# A Tryptophan Among Acids: Designing a Binder for a YCII-Related Domain

Let's begin with a tryptophan. It sits on a target helix, broad and aromatic, with two aspartates close by in the sequence. A binder that settles here has to satisfy greasy surface and negative charge at once. The target is a YCII-related domain-containing protein from an Actinomycetota bacterium, and the chain shown may be one domain of it.

Target sequence: MLGRPGPRTRDPIQNTEPYGSLYRSSKQCVIRKLTAVPKRVVVVWRAGPTWTSGGVREQPGWDAHADFIDALIENGTFVMGGPFGDNSGSMSLLEGLTVDEARRIIADDPFVANGVFVLADVREWDVFVDELTARI

Our binder is a small helical protein of 84 residues.

Starting binder: MTEAERLLREMRRYAIQMLRSGSYRRAMDLRAEFFPVLRRWLRVKGITGATDTDEGLTPSSVVSEVYRALVAAARGEPSPVLDV

In silico complex, binder last:
Amino acid sequence: MLGRPGPRTRDPIQNTEPYGSLYRSSKQCVIRKLTAVPKRVVVVWRAGPTWTSGGVREQPGWDAHADFIDALIENGTFVMGGPFGDNSGSMSLLEGLTVDEARRIIADDPFVANGVFVLADVREWDVFVDELTARI
Amino acid sequence: MTEAERLLREMRRYAIQMLRSGSYRRAMDLRAEFFPVLRRWLRVKGITGATDTDEGLTPSSVVSEVYRALVAAARGEPSPVLDV
Repeated sequence: MLGRPGPRTRDPIQNTEPYGSLYRSSKQCVIRKLTAVPKRVVVVWRAGPTWTSGGVREQPGWDAHADFIDALIENGTFVMGGPFGDNSGSMSLLEGLTVDEARRIIADDPFVANGVFVLADVREWDVFVDELTARI
Repeated sequence: MTEAERLLREMRRYAIQMLRSGSYRRAMDLRAEFFPVLRRWLRVKGITGATDTDEGLTPSSVVSEVYRALVAAARGEPSPVLDV
């Protein structure tokens, strides 16, 4: 049985908030952000053929998968992640690596190896607008 | 304090803890504790359309909207969706 898609409601994101606090910071902080841009890779995941009923924590291999992801968080590779709002999959943002390196690292994810997740996309992402980091 | 208000405070604390956890395992553990509270709040508020089949796996647009509103409220921004 294929992974179950959740109920579908799709709302566009229309939130526009001022970015003024970062641009009111010292000139040194703004320059540092503009000149030190790490490579970023987006990874998209979907439920794979081995996914059983229940949540991610109930899937076979959960502990090994959680340890794998937390190791990437600890070493600075995994910087943001979470499920899509319609539960059709998940997205992660990785930094400091190429697409080929990301594919190799992600292939070692216990959930990819055991079919609980399938890798739907891996691509380099050039961020031209970043208003999120000042909000939290 | 009403039951709805108590549940909203509890949900807000979970959302903040999840964002600040620094750990995927911890965030997912917190999310699993968050969902029962969210479902209870939805029931108390009379909000229908949330799925009872979300066994910690299946977010809905309602879950996403409530989560975003809780984060906005934690930052001191207006959050009409959560008004009681």

The tryptophan is W62, and the aspartates are D63 and D67. Three binder residues do much of the work around them. Y24 lies against W62, H65, A66 and I69, and hydrogen-bonds to H65. R25 forms salt bridges with D63 and D67. M28 covers V56, R57 and W62. At the edges, binder S23 hydrogen-bonds to D70, D29 pairs with R57, A32 also rests on R57, and L19 touches I136.

Everything here is computed: the structures are models, and every verdict on binding comes from a predicted score, not from an experiment. Each trial is compared with the current lead, which at first is the starting binder.

## 1. R25E/E77W

R25E/E77W makes binding much weaker, by prediction, and the current lead stays. In the lead, R25 on helix 2 bridges D63 and D67, and its side chain also hydrogen-bonds to the backbone of D63. Glutamate brings negative charge to a negative patch, so repulsion is a likely reason. E77 sits in a loop without steady target contact. The model can't place this variant reliably, so its new contacts can't be read.

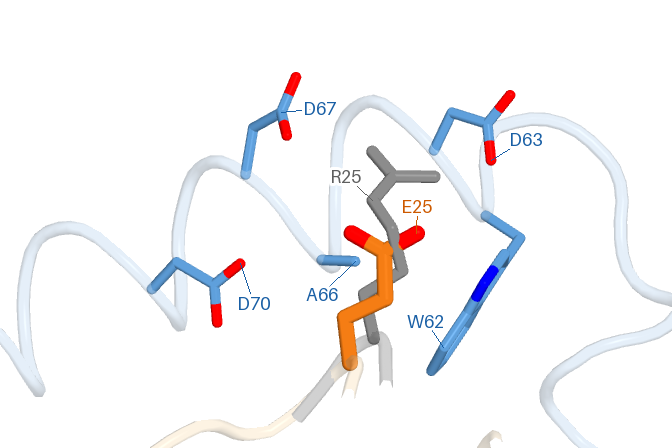
Close-up of R25E, old side chain gray, new one orange and target residues blue, including W62, D63, D67 and D70. Each close-up shows one of several predicted models, with close polar atoms joined by dashes; a bond that most other predictions lack is treated as absent in the text.

## 2. G22P/R25N

If G22P/R25N is introduced into the binder, binding to the target is predicted to weaken greatly. The lead is unchanged. G22, in the loop before helix 2, makes only slight contact with the target's I73. R25 is again the residue with the salt bridges, and asparagine is polar but uncharged, so it can't replace them. That probably hurts, though proline in the loop may hurt too. The two aren't separated, and the predicted placement is unreliable.

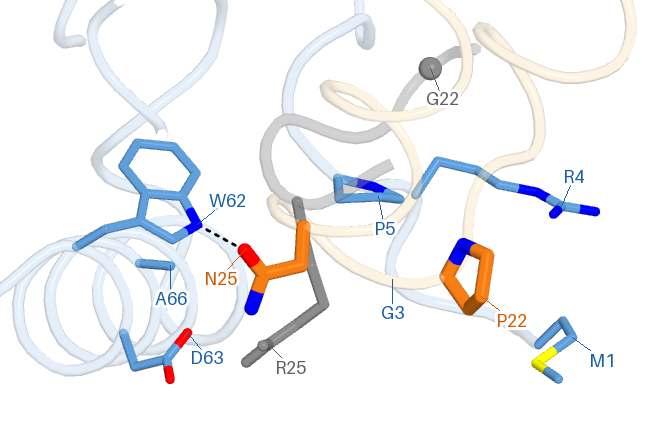
Close-up of R25N and G22P, with target residues including W62, D63 and A66.

## 3. R25K

The R25K variant's predicted affinity probably sinks far below that of the current lead, which we keep. This mutation stands alone, so the effect belongs to position 25. Lysine keeps the positive charge that faces D63 and D67, yet the model no longer finds a dependable placement. Charge by itself seems not to be enough. Arginine's larger, flatter head group, which also rests against A66, may be part of what the site uses.

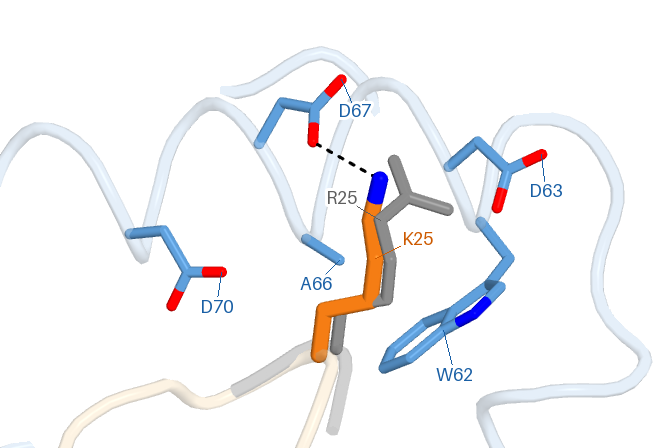
Close-up of R25K, with target residues W62, D63, A66, D67 and D70.

## 4. R25Y/S64H

The model suggests that R25Y/S64H leaves affinity for the target far lower than before, so the lead stands. Tyrosine offers an aromatic ring where R25 had offered positive charge to D63 and D67. Losing that charge is the likeliest problem. S64, on helix 3, only grazes the target's G85, and histidine's share in the result can't be isolated. Once more, no trustworthy set of new contacts emerges.

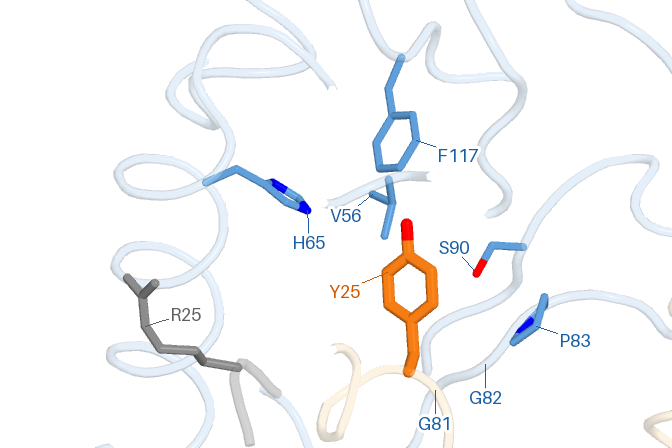
Close-up of R25Y, laid onto the earlier design's pose, with target residues including V56, H65, P83 and F117.

## 5. M28R/L57I

Due to M28R/L57I, the interaction is badly undermined, according to the prediction, and the lead is kept. M28 lies on helix 2, where its greasy side chain covers V56, R57 and W62. Arginine puts a positive charge beside the target's own R57, so repulsion is a plausible cause. L57, on helix 3, has no steady target contact in the lead. The variant's own placement is too uncertain to read.

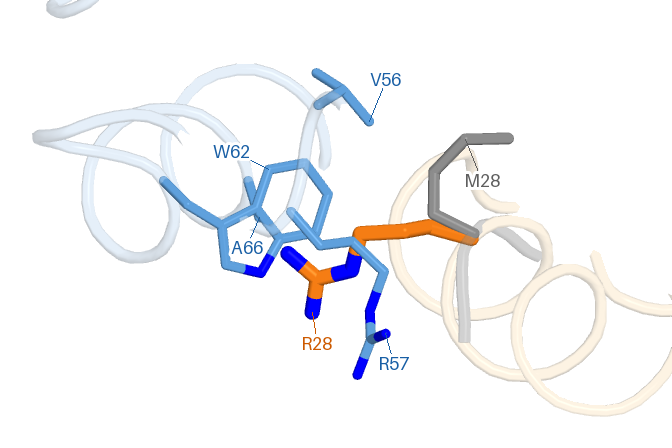
Close-up of M28R, laid onto the earlier design's pose, with target residues V56, R57, W62 and A66.

## 6. L19P/M28W

Affinity annotation for L19P/M28W: a predicted improvement over the current lead. Both mutations are carried forward. W28 keeps the contacts M28 had with V56, R57 and W62, and adds P83. A larger aromatic surface suits this greasy patch, which is a reasonable inference for the gain. Meanwhile P19 gives up the contact L19 had with I136. The binder also shifts, bringing R31 against P83. Since the two mutations arrive together, neither can claim the gain alone.

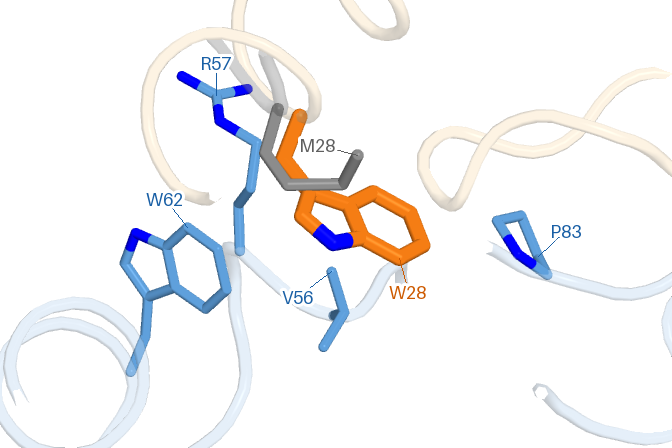
Close-up of M28W, with target residues V56, R57, W62 and P83.

## 7. F34M

F34M makes binding no different, as far as the model can tell, and the lead remains without it. F34 is on helix 2 but has no steady contact with the target, and neither does M34. Swapping one greasy side chain for another away from the interface might well matter little. The contact between R31 and the target's P83 does disappear, yet the predicted affinity hardly registers it.

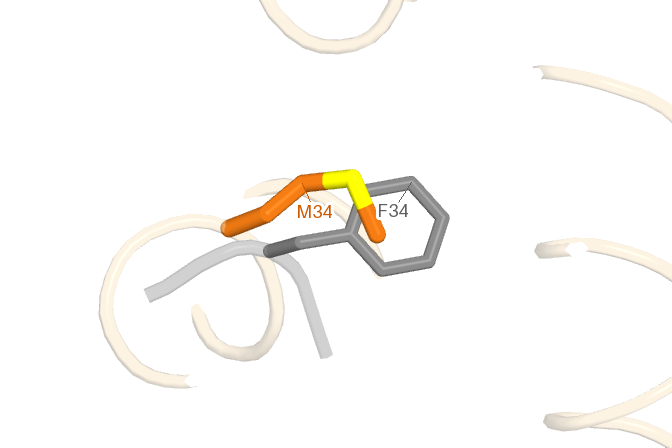
Close-up of F34M, where no target residue is close enough to be drawn.

## 8. Y24N/E55D

If Y24N/E55D is introduced into the binder, binding to the target is predicted to weaken sharply. We keep the lead. Y24 lies against W62, H65, A66 and I69, and hydrogen-bonds to H65; its backbone also bonds to D70. Asparagine is small and has no ring, so it can hardly cover that surface, which probably explains the drop. E55, on helix 3, makes only glancing contact with G54. The model gives no reliable placement for the pair.

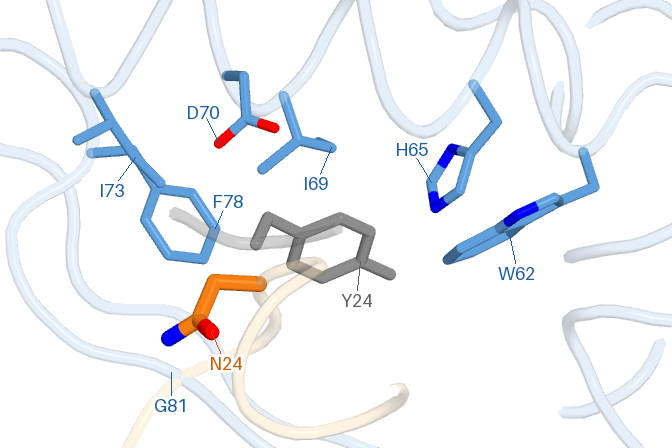
Close-up of Y24N, laid onto the earlier design's pose, with target residues including W62, H65, I69 and D70.

## 9. P59M

The P59M variant's predicted affinity probably stays level with the current lead, so the lead is left as it is. P59 sits on helix 3, at the fringe of the interface, where it lightly meets D86 and N87. M59 keeps a light touch on N87 alone. A small change in a marginal contact fits a result this flat.

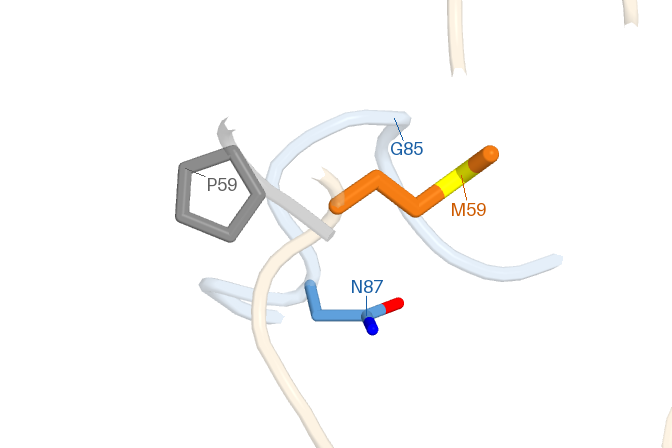
Close-up of P59M, with the old binder laid onto the new pose and target residues G85 and N87.

## 10. F34M/P59M

The model suggests that F34M/P59M leaves affinity for the target higher than before, and both mutations join the lead. We have now seen each one alone, and each was predicted to be level. Together they come out ahead. The listed contacts don't say why: M34 still meets nothing on the target, M59 only brushes N87, and R31 loses its contact with P83. The binder does shift as a whole, so the benefit may be indirect.

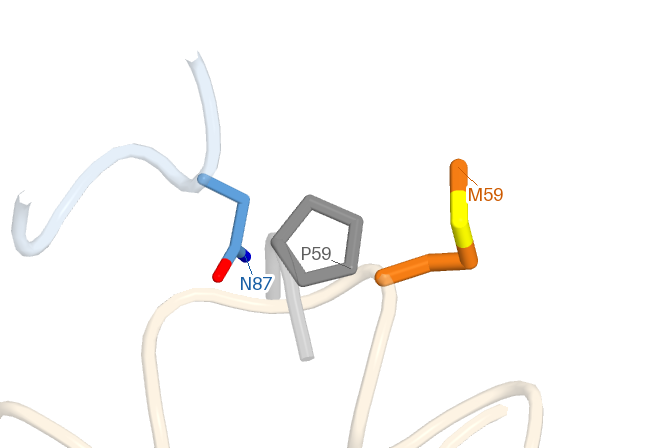
Close-up of P59M, with the old binder laid onto the new pose and target residue N87.

## 11. R25S/A27S

Due to R25S/A27S, the interaction is severely undermined in the prediction, and the lead holds. R25 still bridges D63 and D67 in the current lead, and rests against D63 and A66. Serine is short and uncharged, so it can offer neither the salt bridges nor the reach. That is the probable cause. A27, also on helix 2, has no steady target contact, and its part stays unresolved, as does the variant's placement.

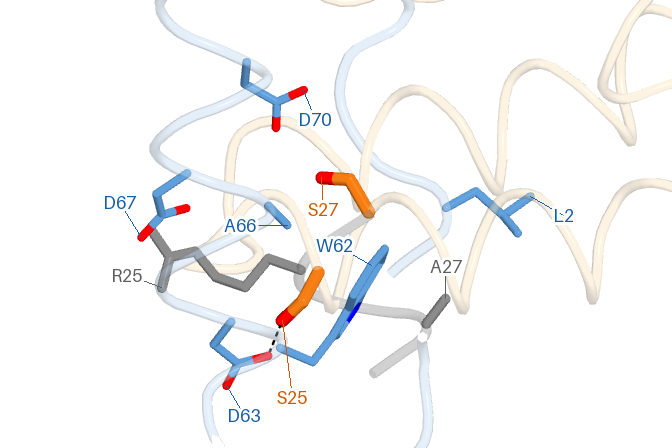
Close-up of R25S and A27S, with target residues including W62, D63, D67 and D70.

## 12. S23T

Affinity annotation for S23T: a large predicted decline from the current lead, which is retained. S23, in the loop leading into helix 2, hydrogen-bonds to D70. T23 still sits against D70, but the hydrogen bond is gone. Threonine carries the same hydroxyl plus an extra methyl, and that added bulk may spoil the fit. The binder shifts, and R31 gains contact with P83 and a hydrogen bond to N87. Those gains evidently don't compensate.

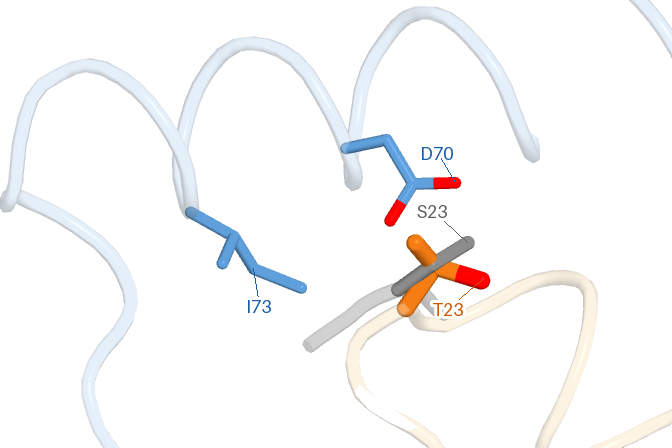
Close-up of S23T, with target residues D70 and I73.

## 13. S23N/R75D

S23N/R75D makes binding weaker, the model predicts, so neither mutation is kept. N23 retains a hydrogen bond to D70. R75, on helix 3, sits uncomfortably near the target's R135, positive beside positive, and D75 ends up with no steady contact at all. The binder moves, and S64 gains a hydrogen bond to the backbone of G85. On paper little is lost, so the contacts don't explain the decline, and the two mutations can't be told apart.

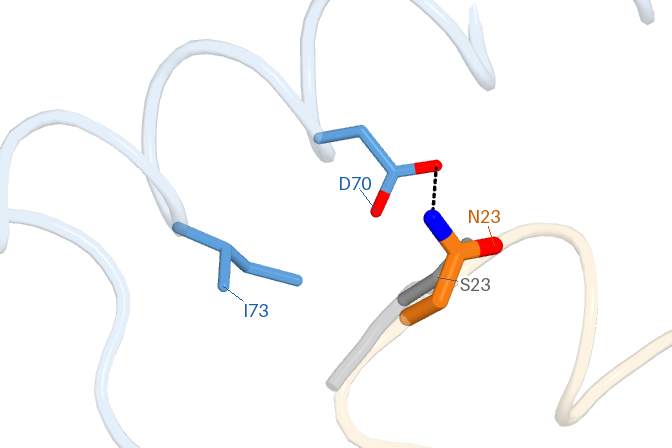
Close-up of S23N, with target residues D70 and I73.

## 14. F35Y

If F35Y is introduced into the binder, binding to the target is predicted to improve by a large margin. It becomes part of the lead. Neither F35 nor Y35, on helix 2, has steady target contact, so the added hydroxyl isn't acting on the target directly. Instead the binder shifts. R31 now hydrogen-bonds to N87, V71 rests on L132, and R75 hydrogen-bonds to the backbone of E131. This wider set of contacts probably accounts for the gain.

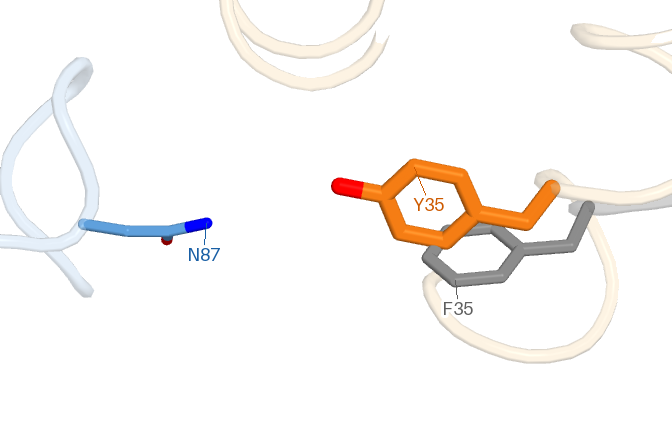
Close-up of F35Y, with target residue N87.

## 15. D29T/G56L

The D29T/G56L variant's predicted affinity probably sinks below that of the current lead, and the lead stays. D29, on helix 2, pairs its negative charge with the target's R57. Threonine has no charge, and T29 only skims R57. On helix 3, L56 gains contact with D86 and N87, where G56 just met G85. R25 also loses its packing against D63. The lost salt bridge is a likely cost, but G56L may contribute.

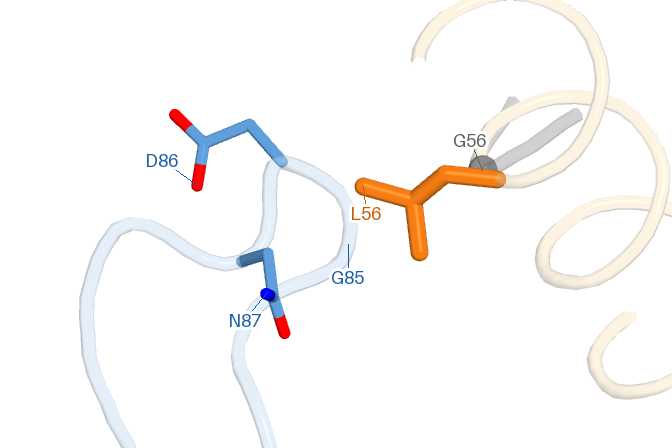
Close-up of G56L, with target residues G85, D86 and N87.

## 16. R31W/G56M

The model suggests that R31W/G56M leaves affinity for the target lower than before. The lead is unchanged. R31, on helix 2, hydrogen-bonds to N87, whereas W31 finds no steady contact. M56 does reach N87 from helix 3, but greasy contact with a polar residue may be a poor exchange for that bond. Which mutation costs more remains open.

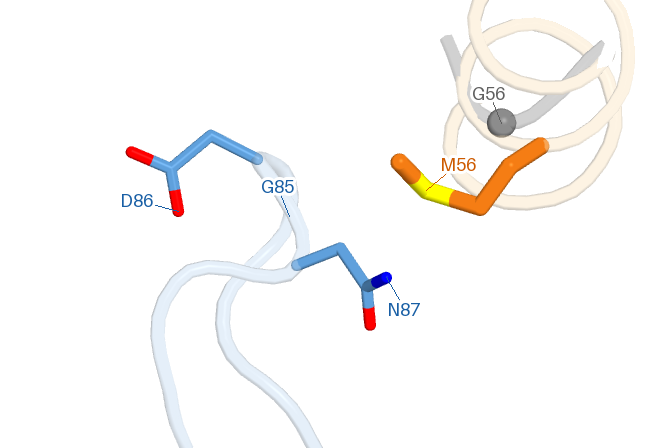
Close-up of G56M, with target residues G85, D86 and N87.

## 17. R31Y

Due to R31Y, the interaction is heavily undermined, by prediction, and the mutation is dropped. Here position 31 is tested alone. Y31 has no steady target contact, so the hydrogen bond from R31 to N87 is gone. The binder shifts, and V71 loses L132 while R75 loses the backbone of E131. S64 gains contact with G85. Losing arginine's polar, charged group probably matters, along with the contacts that go with it.

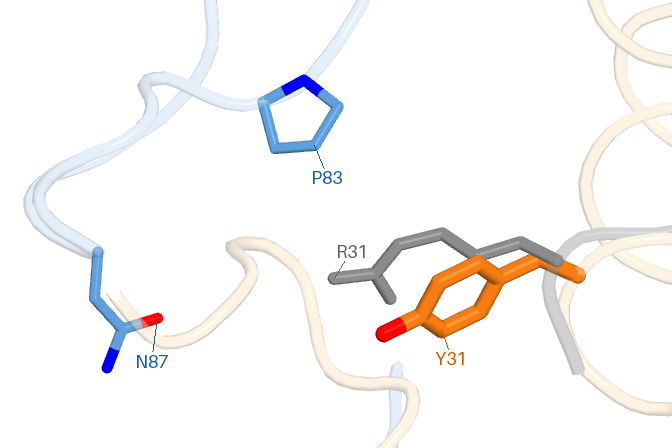
Close-up of R31Y, with target residues P83 and N87.

## The overall best, and what this target wants

The overall best is the lead from trial 14, which carries L19P, M28W, F34M, F35Y and P59M. Its predicted affinity is far above the starting binder's.

Final binder: MTEAERLLREMRRYAIQMPRSGSYRRAWDLRAEMYPVLRRWLRVKGITGATDTDEGLTMSSVVSEVYRALVAAARGEPSPVLDV

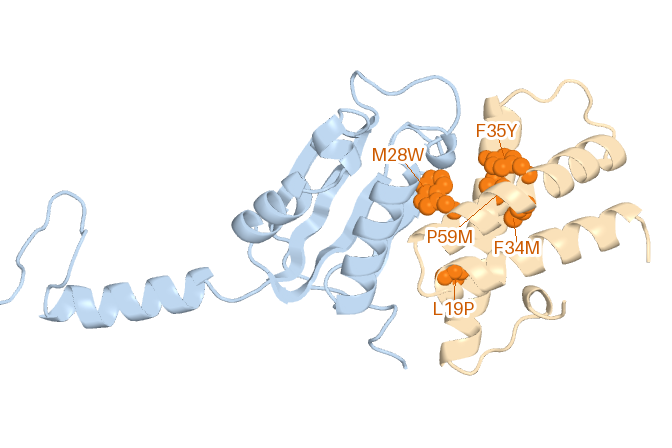
The whole final complex, target pale blue and binder pale orange, with the side chains that differ from the start as orange spheres.

What do the predictions favor? First, arginine at binder position 25, facing D63 and D67. Lysine fails there by itself, and glutamate, asparagine, tyrosine and serine all fail in company with other mutations. Next to it, the predictions favor a large aromatic at 24, against W62, H65 and I69, though asparagine was tried only alongside E55D. At 28 they favor broad, greasy surface over V56, W62 and P83, and avoid positive charge near R57. Tryptophan looks good there, with the caution that it came with L19P.

Around this core, keep serine at 23 by D70, since threonine alone is costly, and keep arginine at 31 for N87, since tyrosine alone is costly too. An acid at 29 suits R57, though its replacement was never tested alone. Bulk at 56 adds contacts without a predicted benefit, again only in mixed trials.

Finally, look beyond the interface. F35Y never steadily touches the target, yet it brings the largest predicted gain, apparently by changing how the whole binder sits.